# A nanobody against a PadR family regulator

The surface covered by this nanobody lay on the PadR family transcriptional regulator of Intestinibaculum porci. It comprised one face of a long helix, where nonpolar side chains sat among charged and polar ones, together with a shorter helix and its adjoining loop.

Target sequence: MRTLKFAVLGILSLKPMNEEEIGQTISQDIGCFWSTKHIQVIPEINRLTKEGLITKNPDGYNITHKGSAELDQWLVKDQALDNTAKDIFSLRMYFSHRMDDERICELLQSQKIQHEAKQKFLQVILRQKYKSGHPSHEERGYYLLLKGSIEREDFYVNWLNECLDYIQEESKGQD

Starting nanobody: EVQLVESGGGLVQAGGSLRLSCVASGITVSESGMAWYRQPPGNERDWVATIGPDFIDYADSVKGRFTVSRDNAKNTLYLQMNSLEPEDTATYYCWDQNYNIWGQGTLVTVSS

The predicted pose of the binder on its target:
Amino acid sequence: MRTLKFAVLGILSLKPMNEEEIGQTISQDIGCFWSTKHIQVIPEINRLTKEGLITKNPDGYNITHKGSAELDQWLVKDQALDNTAKDIFSLRMYFSHRMDDERICELLQSQKIQHEAKQKFLQVILRQKYKSGHPSHEERGYYLLLKGSIEREDFYVNWLNECLDYIQEESKGQD
Amino acid sequence: EVQLVESGGGLVQAGGSLRLSCVASGITVSESGMAWYRQPPGNERDWVATIGPDFIDYADSVKGRFTVSRDNAKNTLYLQMNSLEPEDTATYYCWDQNYNIWGQGTLVTVSS
């Protein structure tokens, strides 16, 4: 399933955009919730044009009626619960008994710093984009995802602090 | 290879100014959400400022004294620090949202 196809169709359903604007919207807005590493927007735009799902006009690319219909059909499909991607950190933590306590704490601190940075970035976006607390109807999905992502990062930071506390208490108990 | 390299740190007297640079490679600074952080000696890393596509936001402790800017031609993020205080002593890091990566840091020491 070409998920990037539907990201591009969804973006263009809002307004016409050129290639640069499409890429910016994906990397800056959608990138908060969907991994955009290794995404190749230009080839997808070319495929969608050939399929008649978008057209190139003087004001940029526009979604066609066919493109809009395919987007609407995709939006209403059932979605099974998706398993999280494999996580190297979790695998390393599972085998952490093979590591010194100092090394485990370094691993945990490194993860914590990364989650803290992501949480702060999302909080700044929320504050800057939604000062009044009132997203438009068009923006409600982005707003709810942003709030949910902040809560998820908060959970990880709190959990990593608990892991650090556990290791420190275990070290005291070895005496 | 995605990389961030900070520079411009050093020793400065209280009340002085410094400008830090973060040169990016493998990413485009104008397209990225980026931030400055600092880690005071013996303390945790603190948020300083964030720059997004159409906004800049600062920690309360640095508002009015610090300014973030970009130079897209040089692919560089800057932190202009004015009216420096001893409490600003820290290693300063830049961070990129898309790759969740940090630079190596640059040390700023503010003497009284």

All structures and binding effects described here were predicted by computation, not measured. Numbering runs sequentially along each chain rather than by an antibody scheme. Every replacement was in the nanobody, and each mutant was built from and compared with the incumbent, the best design up to that point.

At the outset, the nanobody's framework residues Tyr37, Trp47 and Trp102 rested on the long helix. Its CDR2 loop reached target Val124, Arg127 and Gln128, while CDR3 met target Phe121.

## Gly52 to Val, Pro53 to Gly, Gln97 to His, Asn100 to Ser

This mutant left predicted affinity about level, and the starting design stayed. In CDR2, Val52 gained contact with target Phe121, but Gly53 gave up target Gln28. In CDR3, His97 lay against Phe121 as glutamine had, and Ser100 only grazed target Gln114. Gains and losses may have cancelled.

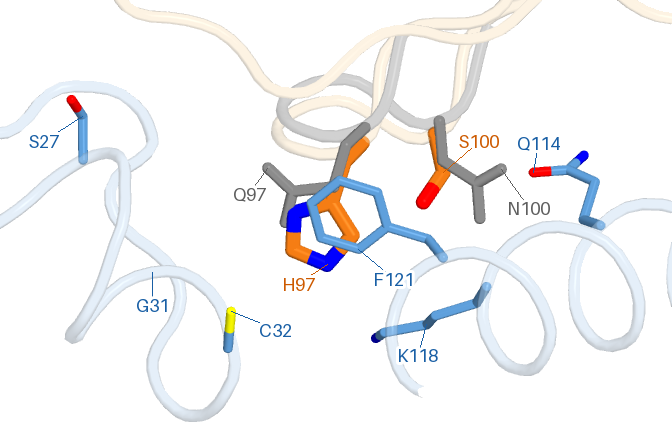
Gln97 to His and Asn100 to Ser near target Gln114 and Phe121, with old side chains gray, new ones orange and target residues blue. These views use one predicted model apiece and draw its polar contacts as dashes; a bond that most other predictions lack is treated as absent in the text.

## Glu31 to Gly, Phe55 to Tyr

The predicted effect was neutral, and neither replacement was kept. Tyr55 extended the phenylalanine's contacts with target Val124 and Gln128 to Ile125 and Lys129. In CDR1, the backbone hydrogen bond from position 31 moved from target Gln28 to Ser27. Wider contact brought no evident advantage.

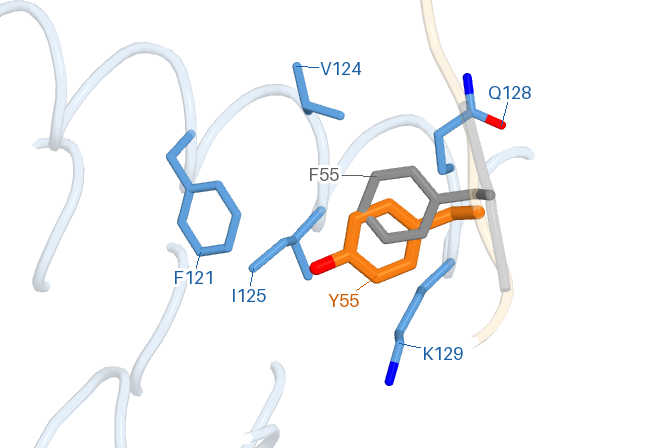
Phe55 to Tyr beside target Val124, Ile125, Gln128 and Lys129.

## Ser30 to Gly, Gly33 to Leu, Asp57 to Phe, Asn98 to Arg

These replacements were predicted to diminish binding greatly and were discarded. No reliable complex emerged. Asp57 had formed a salt bridge with target Arg127 and a hydrogen bond with Gln128, neither available to a phenyl ring. That loss was one plausible cause, and added bulk at position 33, beside target Phe121, was another.

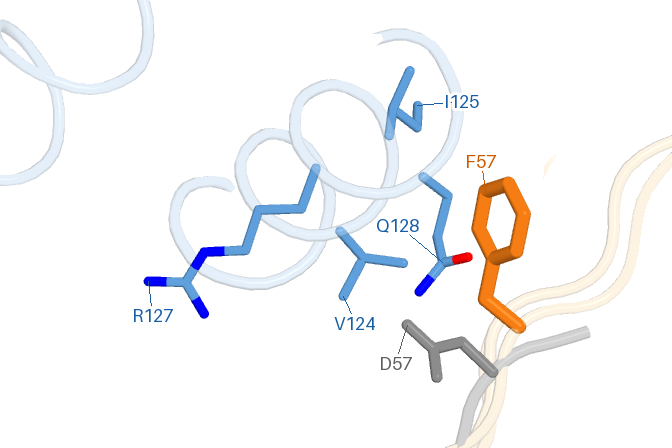
Asp57 to Phe near target Arg127 and Gln128.

## Gly33 to Arg, Trp95 to Phe, Gln97 to Leu, Asn98 to Arg

The calculation disfavored this mutant, leaving the incumbent in place. Arg33 paired with target Asp29, Arg98 bonded to the backbone of target Thr36, and Leu97 added contact with target Lys118. Phe95, however, retained only Ala117 of the tryptophan's target partners, losing Lys118 and Phe121. The new polar bonds may not have repaid the cost of burying charges.

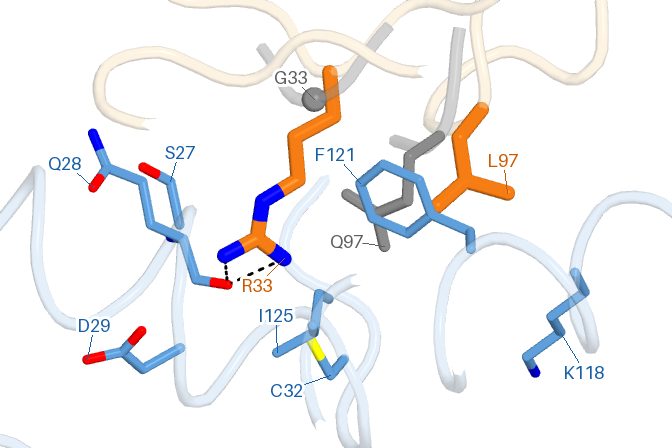
Gly33 to Arg and Gln97 to Leu among target Gln28, Asp29, Lys118 and Phe121.

## Ser30 to Tyr, Thr50 to Tyr, Phe55 to Leu, Asp57 to Tyr

Predicted affinity decreased sharply, and the set was dropped. The mutant's placement was too uncertain to interpret. Thr50 had fitted against target Phe121 and Val124, where a large ring might not have had room, and Tyr57 again removed the charge facing target Arg127.

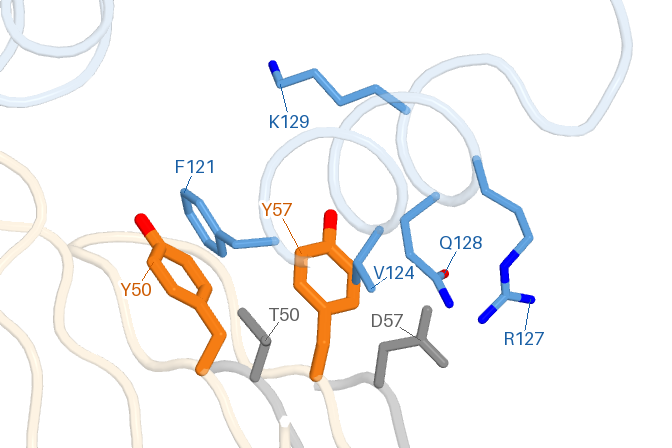
Asp57 to Tyr and Thr50 to Tyr near target Phe121, Val124 and Arg127.

## Gly33 to Ala, Ile56 to Leu, Trp95 to Phe, Tyr99 to Leu

This mutant was expected to bind about as well as the incumbent, which remained. Ala33 set its methyl group against target Phe121, Leu56 stayed peripheral, and Leu99 lost the tyrosine's contact with target Lys37. Phe95 again touched only target Ala117, suggesting that the smaller ring alone did not explain the earlier decline.

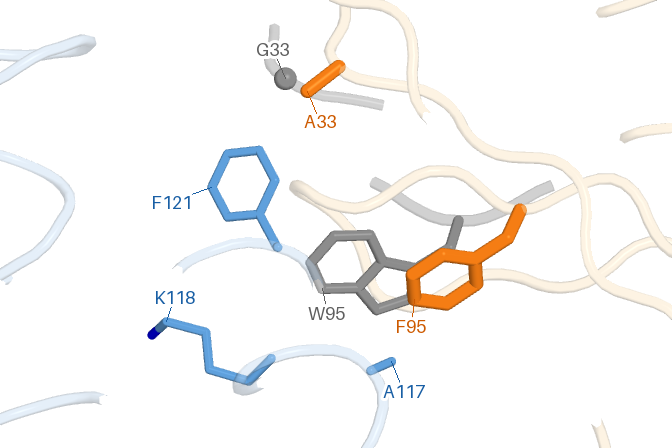
Trp95 to Phe and Gly33 to Ala beside target Ala117, Lys118 and Phe121.

## Gly52 to Asn, Gln97 to Tyr, Asn98 to Gln, Asn100 to Ser

This combination was predicted to boost binding and became the incumbent. Gln97 had rested only on target Phe121, whereas Tyr97 also reached Cys32, Lys118 and Leu122 and hydrogen-bonded to the Cys32 backbone, bridging both helices. The nanobody's Trp95, Trp102 and Ser100 backbone all gained hydrogen bonds to target Gln114. Asn52 and Gln98 made only glancing contacts. The gain belonged to the set as a whole.

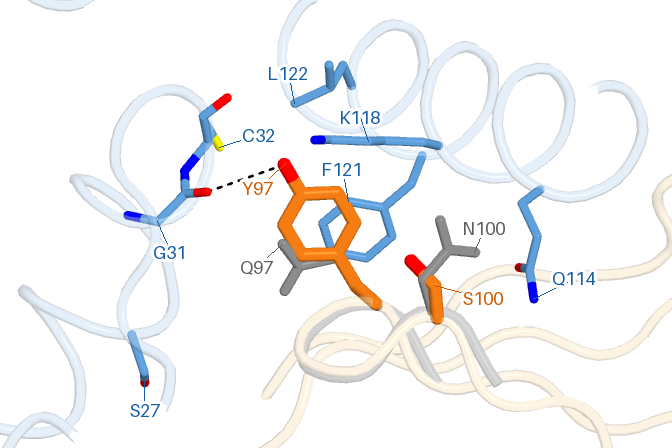
Gln97 to Tyr and Asn100 to Ser with target Cys32, Gln114, Lys118, Phe121 and Leu122.

## Phe55 to Trp, Trp95 to Lys

The predicted effect was strongly negative, and the pair was rejected. No dependable binding geometry was found. Trp95 had covered target Ala117, Lys118 and Phe121, so lysine probably sacrificed packing while bringing a positive charge near Lys118. Trp55 might also have crowded target Val124, Ile125 and Gln128.

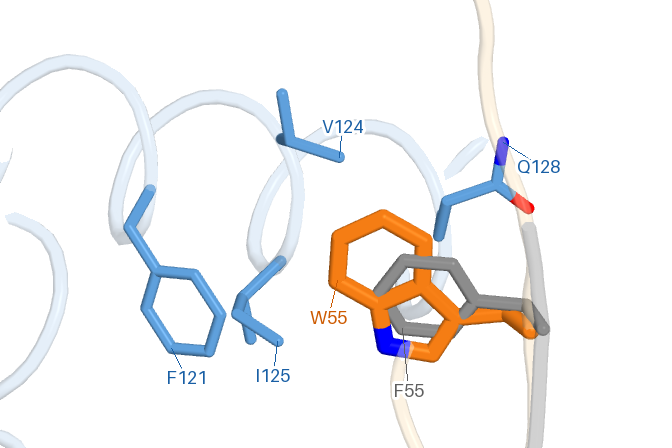
Phe55 to Trp, overlaid on the incumbent's pose, near target Val124, Ile125 and Gln128.

## Gly33 to Tyr, Pro53 to Arg, Tyr97 to Ile, Tyr99 to Phe

This mutant was expected to be a much weaker binder and was set aside. Tyr33 lay against both target helices, Arg53 paired with target Asp29, and Phe99 preserved the contact with target Lys37. Yet Ile97 kept only target Phe121, and the hydrogen bonds to target Gln114 disappeared. Bulk at position 33 may have shifted the nanobody out of register.

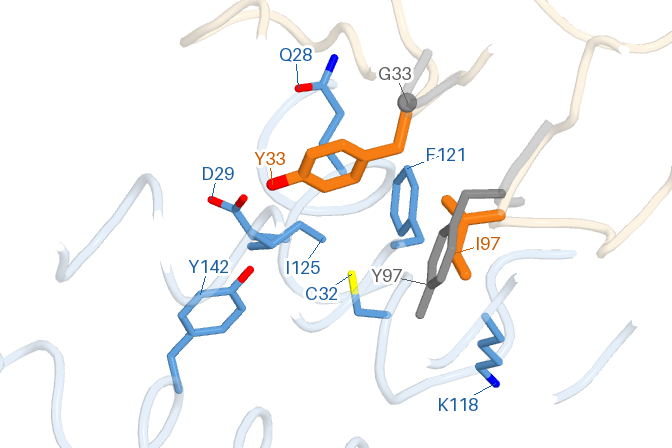
Tyr97 to Ile and Gly33 to Tyr among target Gln28, Cys32, Phe121 and Ile125.

## Glu31 to Leu, Pro53 to Gly, Tyr97 to His, Gln98 to Asn

The calculation showed no clear preference, so the incumbent stood. His97 still spanned target Cys32 and Phe121, though without the backbone hydrogen bond or contact with Lys118 and Leu122. Leu31, Gly53 and Asn98 only brushed the target. A smaller ring at 97 was evidently tolerable in this setting.

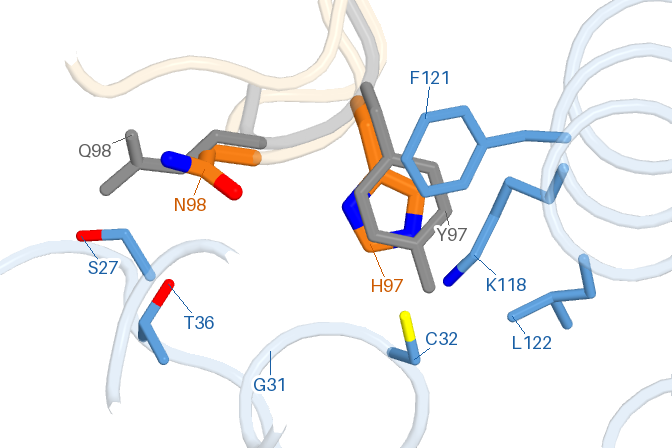
Tyr97 to His and Gln98 to Asn near target Cys32, Thr36 and Phe121.

## Asn52 to Pro, Ile56 to Leu, Tyr97 to Ile, Ser100 to Asp

These replacements were strongly disfavored by the calculation, and none was retained. The complex could not be modelled with confidence. Isoleucine, branched near the backbone, may have fitted poorly where Tyr97 had reached target Cys32. Pro52 could also have distorted CDR2, and Asp100 put a charge where serine's backbone had bonded to target Gln114.

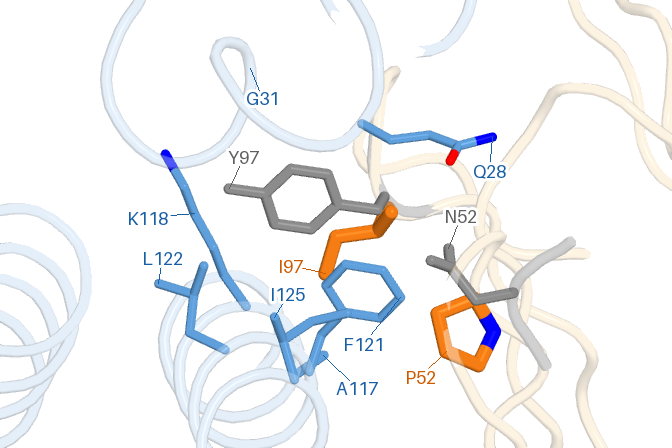
Tyr97 to Ile and Asn52 to Pro, overlaid on the incumbent's pose, near target Gln28, Phe121 and Leu122.

## Glu31 to Leu, Tyr97 to Phe

Predicted affinity was essentially unchanged, and the pair was not adopted. Phe97 lost the hydrogen bond to target Cys32 but kept all the tyrosine's packing and added target Gly31, which suggested that the hydroxyl was dispensable. Leu31 skimmed target Gln24, on which glutamate had rested.

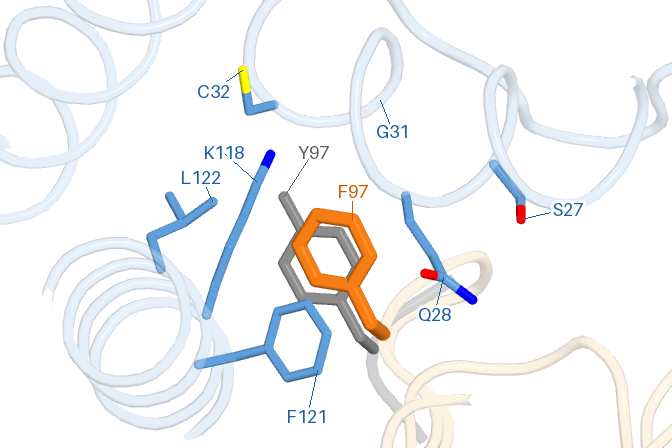
Tyr97 to Phe among target Gly31, Cys32, Lys118, Phe121 and Leu122.

## Asn52 to Gly, Pro53 to Ile, Tyr97 to Gln, Ser100 to Asn

This mutant was predicted to match the incumbent roughly and did not displace it. Three reversions shrank the contacts of position 97 to target Phe121 and coincided with loss of the hydrogen bonds to target Gln114. Ile53 meanwhile lay against target Gln24 and Gln28 and bonded to the latter through its backbone. It may have compensated, a caution against regarding Tyr97 as essential.

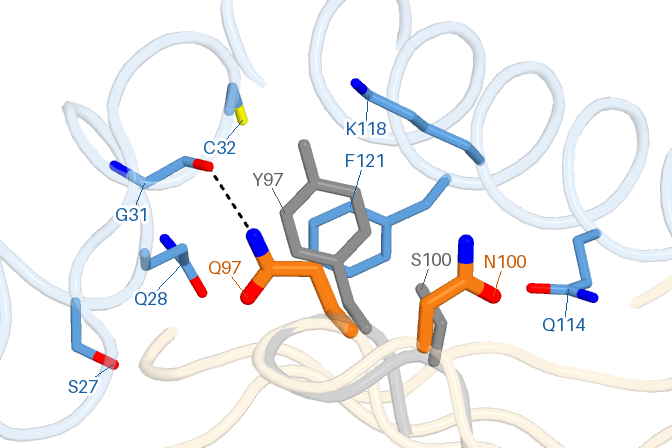
Tyr97 to Gln and Ser100 to Asn near target Cys32, Gln114 and Phe121.

## Ser30 to Gly, Pro53 to Gly

The predicted effect was positive, and both glycines were carried forward. Position 30 had no steady contact before or after, and Gly53 loosened the proline's hold on target Gln28. The neighboring Asn52, however, now hydrogen-bonded to the Gln28 backbone and packed against Gln28 and target Phe121. Freer loops may have let it settle, although Gly53 had brought no gain in earlier combinations.

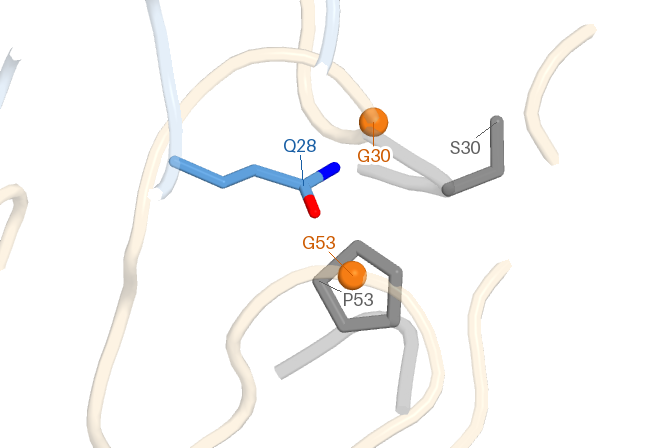
Pro53 to Gly and Ser30 to Gly, shown with target Gln28.

## Glu31 to Leu, Phe55 to Ile

Predicted affinity increased, making this mutant the incumbent. Leu31 leaned on target Gln24, whereas glutamate had only grazed Ser27. Ile55 kept target Ile125 and Gln128 while exchanging Val124 for Lys129, and the nanobody's Asp57 recovered a hydrogen bond to Gln128 lost in the preceding step. Leu31 had appeared in neutral mutants before, which hinted at a role for Ile55 without isolating it.

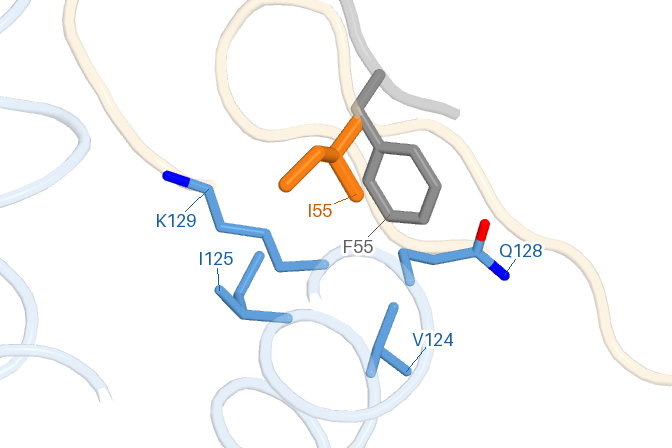
Phe55 to Ile beside target Val124, Ile125, Gln128 and Lys129.

## Met34 to Leu, Asp57 to Glu

The calculation was indifferent to this pair, which was not kept. Leu34, like methionine, scarcely reached target Phe121. Glu57 preserved the salt bridge to target Arg127 and the hydrogen bond to Gln128, suggesting that the carboxylate mattered more than its exact reach.

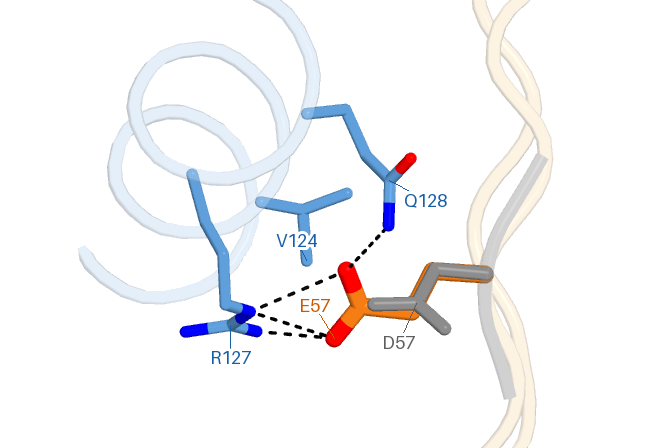
Asp57 to Glu with target Val124, Arg127 and Gln128.

## Gly53 to Ala, Tyr97 to Asp

This mutant was expected to be a weaker binder, and the incumbent held. Ala53 restored packing on target Gln28, and Asp97 formed a salt bridge with target Lys118 but lost Cys32 and Leu122. The nanobody's Gln98 also lost a hydrogen bond to the backbone of target Gly31. The ion pair probably failed to offset desolvating a carboxylate beside target Phe121.

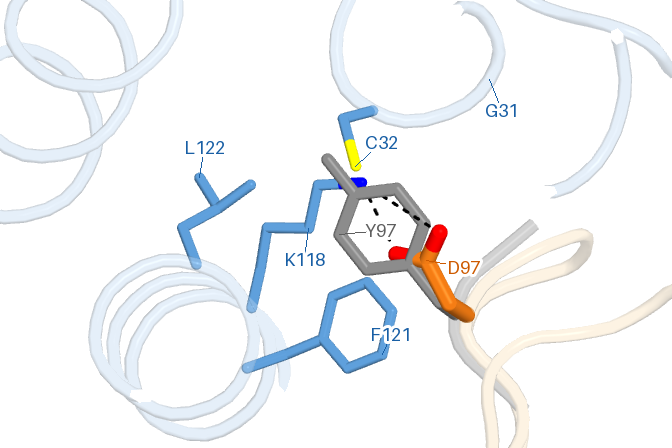
Tyr97 to Asp among target Cys32, Lys118, Phe121 and Leu122.

## The resulting design

The best design arose with Glu31 to Leu and Phe55 to Ile, and also carried Gly30, Asn52, Gly53, Tyr97, Gln98 and Ser100. It was expected to be a far stronger binder than the starting nanobody, and its interface was modelled with confidence.

Final nanobody: EVQLVESGGGLVQAGGSLRLSCVASGITVGLSGMAWYRQPPGNERDWVATINGDIIDYADSVKGRFTVSRDNAKNTLYLQMNSLEPEDTATYYCWDYQYSIWGQGTLVTVSS

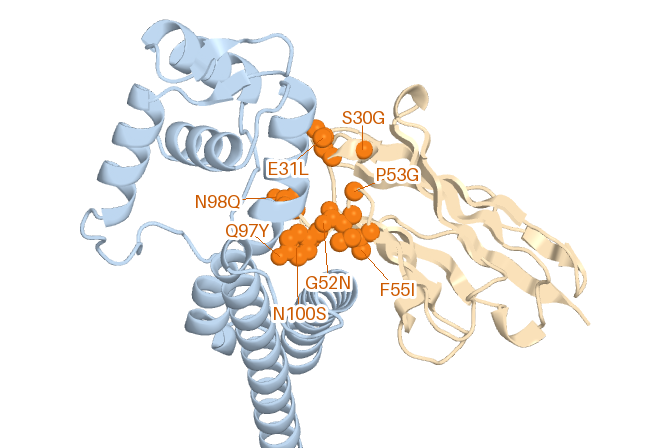
The final complex, with the target pale blue, the nanobody pale orange and side chains differing from the start as orange spheres.

## What the target wanted from a binder

The predictions favored nonpolar cover around target Ala117, Phe121, Val124 and Ile125, supplied by the nanobody's Tyr37, Trp47, Thr50, Ile55, Trp95, Tyr97 and Trp102. Tyrosine or phenylalanine at 97 bridged the helices most fully, although histidine and glutamine were tolerated in some combinations.

Around that core, they favored an acid at nanobody position 57 facing target Arg127 and Gln128, and hydrogen-bonding partners for target Gln114 at 95, 100 and 102. Asn52, flanked by Gly53, suited target Gln28.

Best avoided, by the same predictions, were residues larger than alanine at nanobody position 33, aromatics at 57, lysine at 95, and isoleucine or aspartate at 97. Each appeared only alongside other replacements, so these cautions remained inferences. New salt bridges, to target Asp29 or Lys118, never accompanied a predicted gain.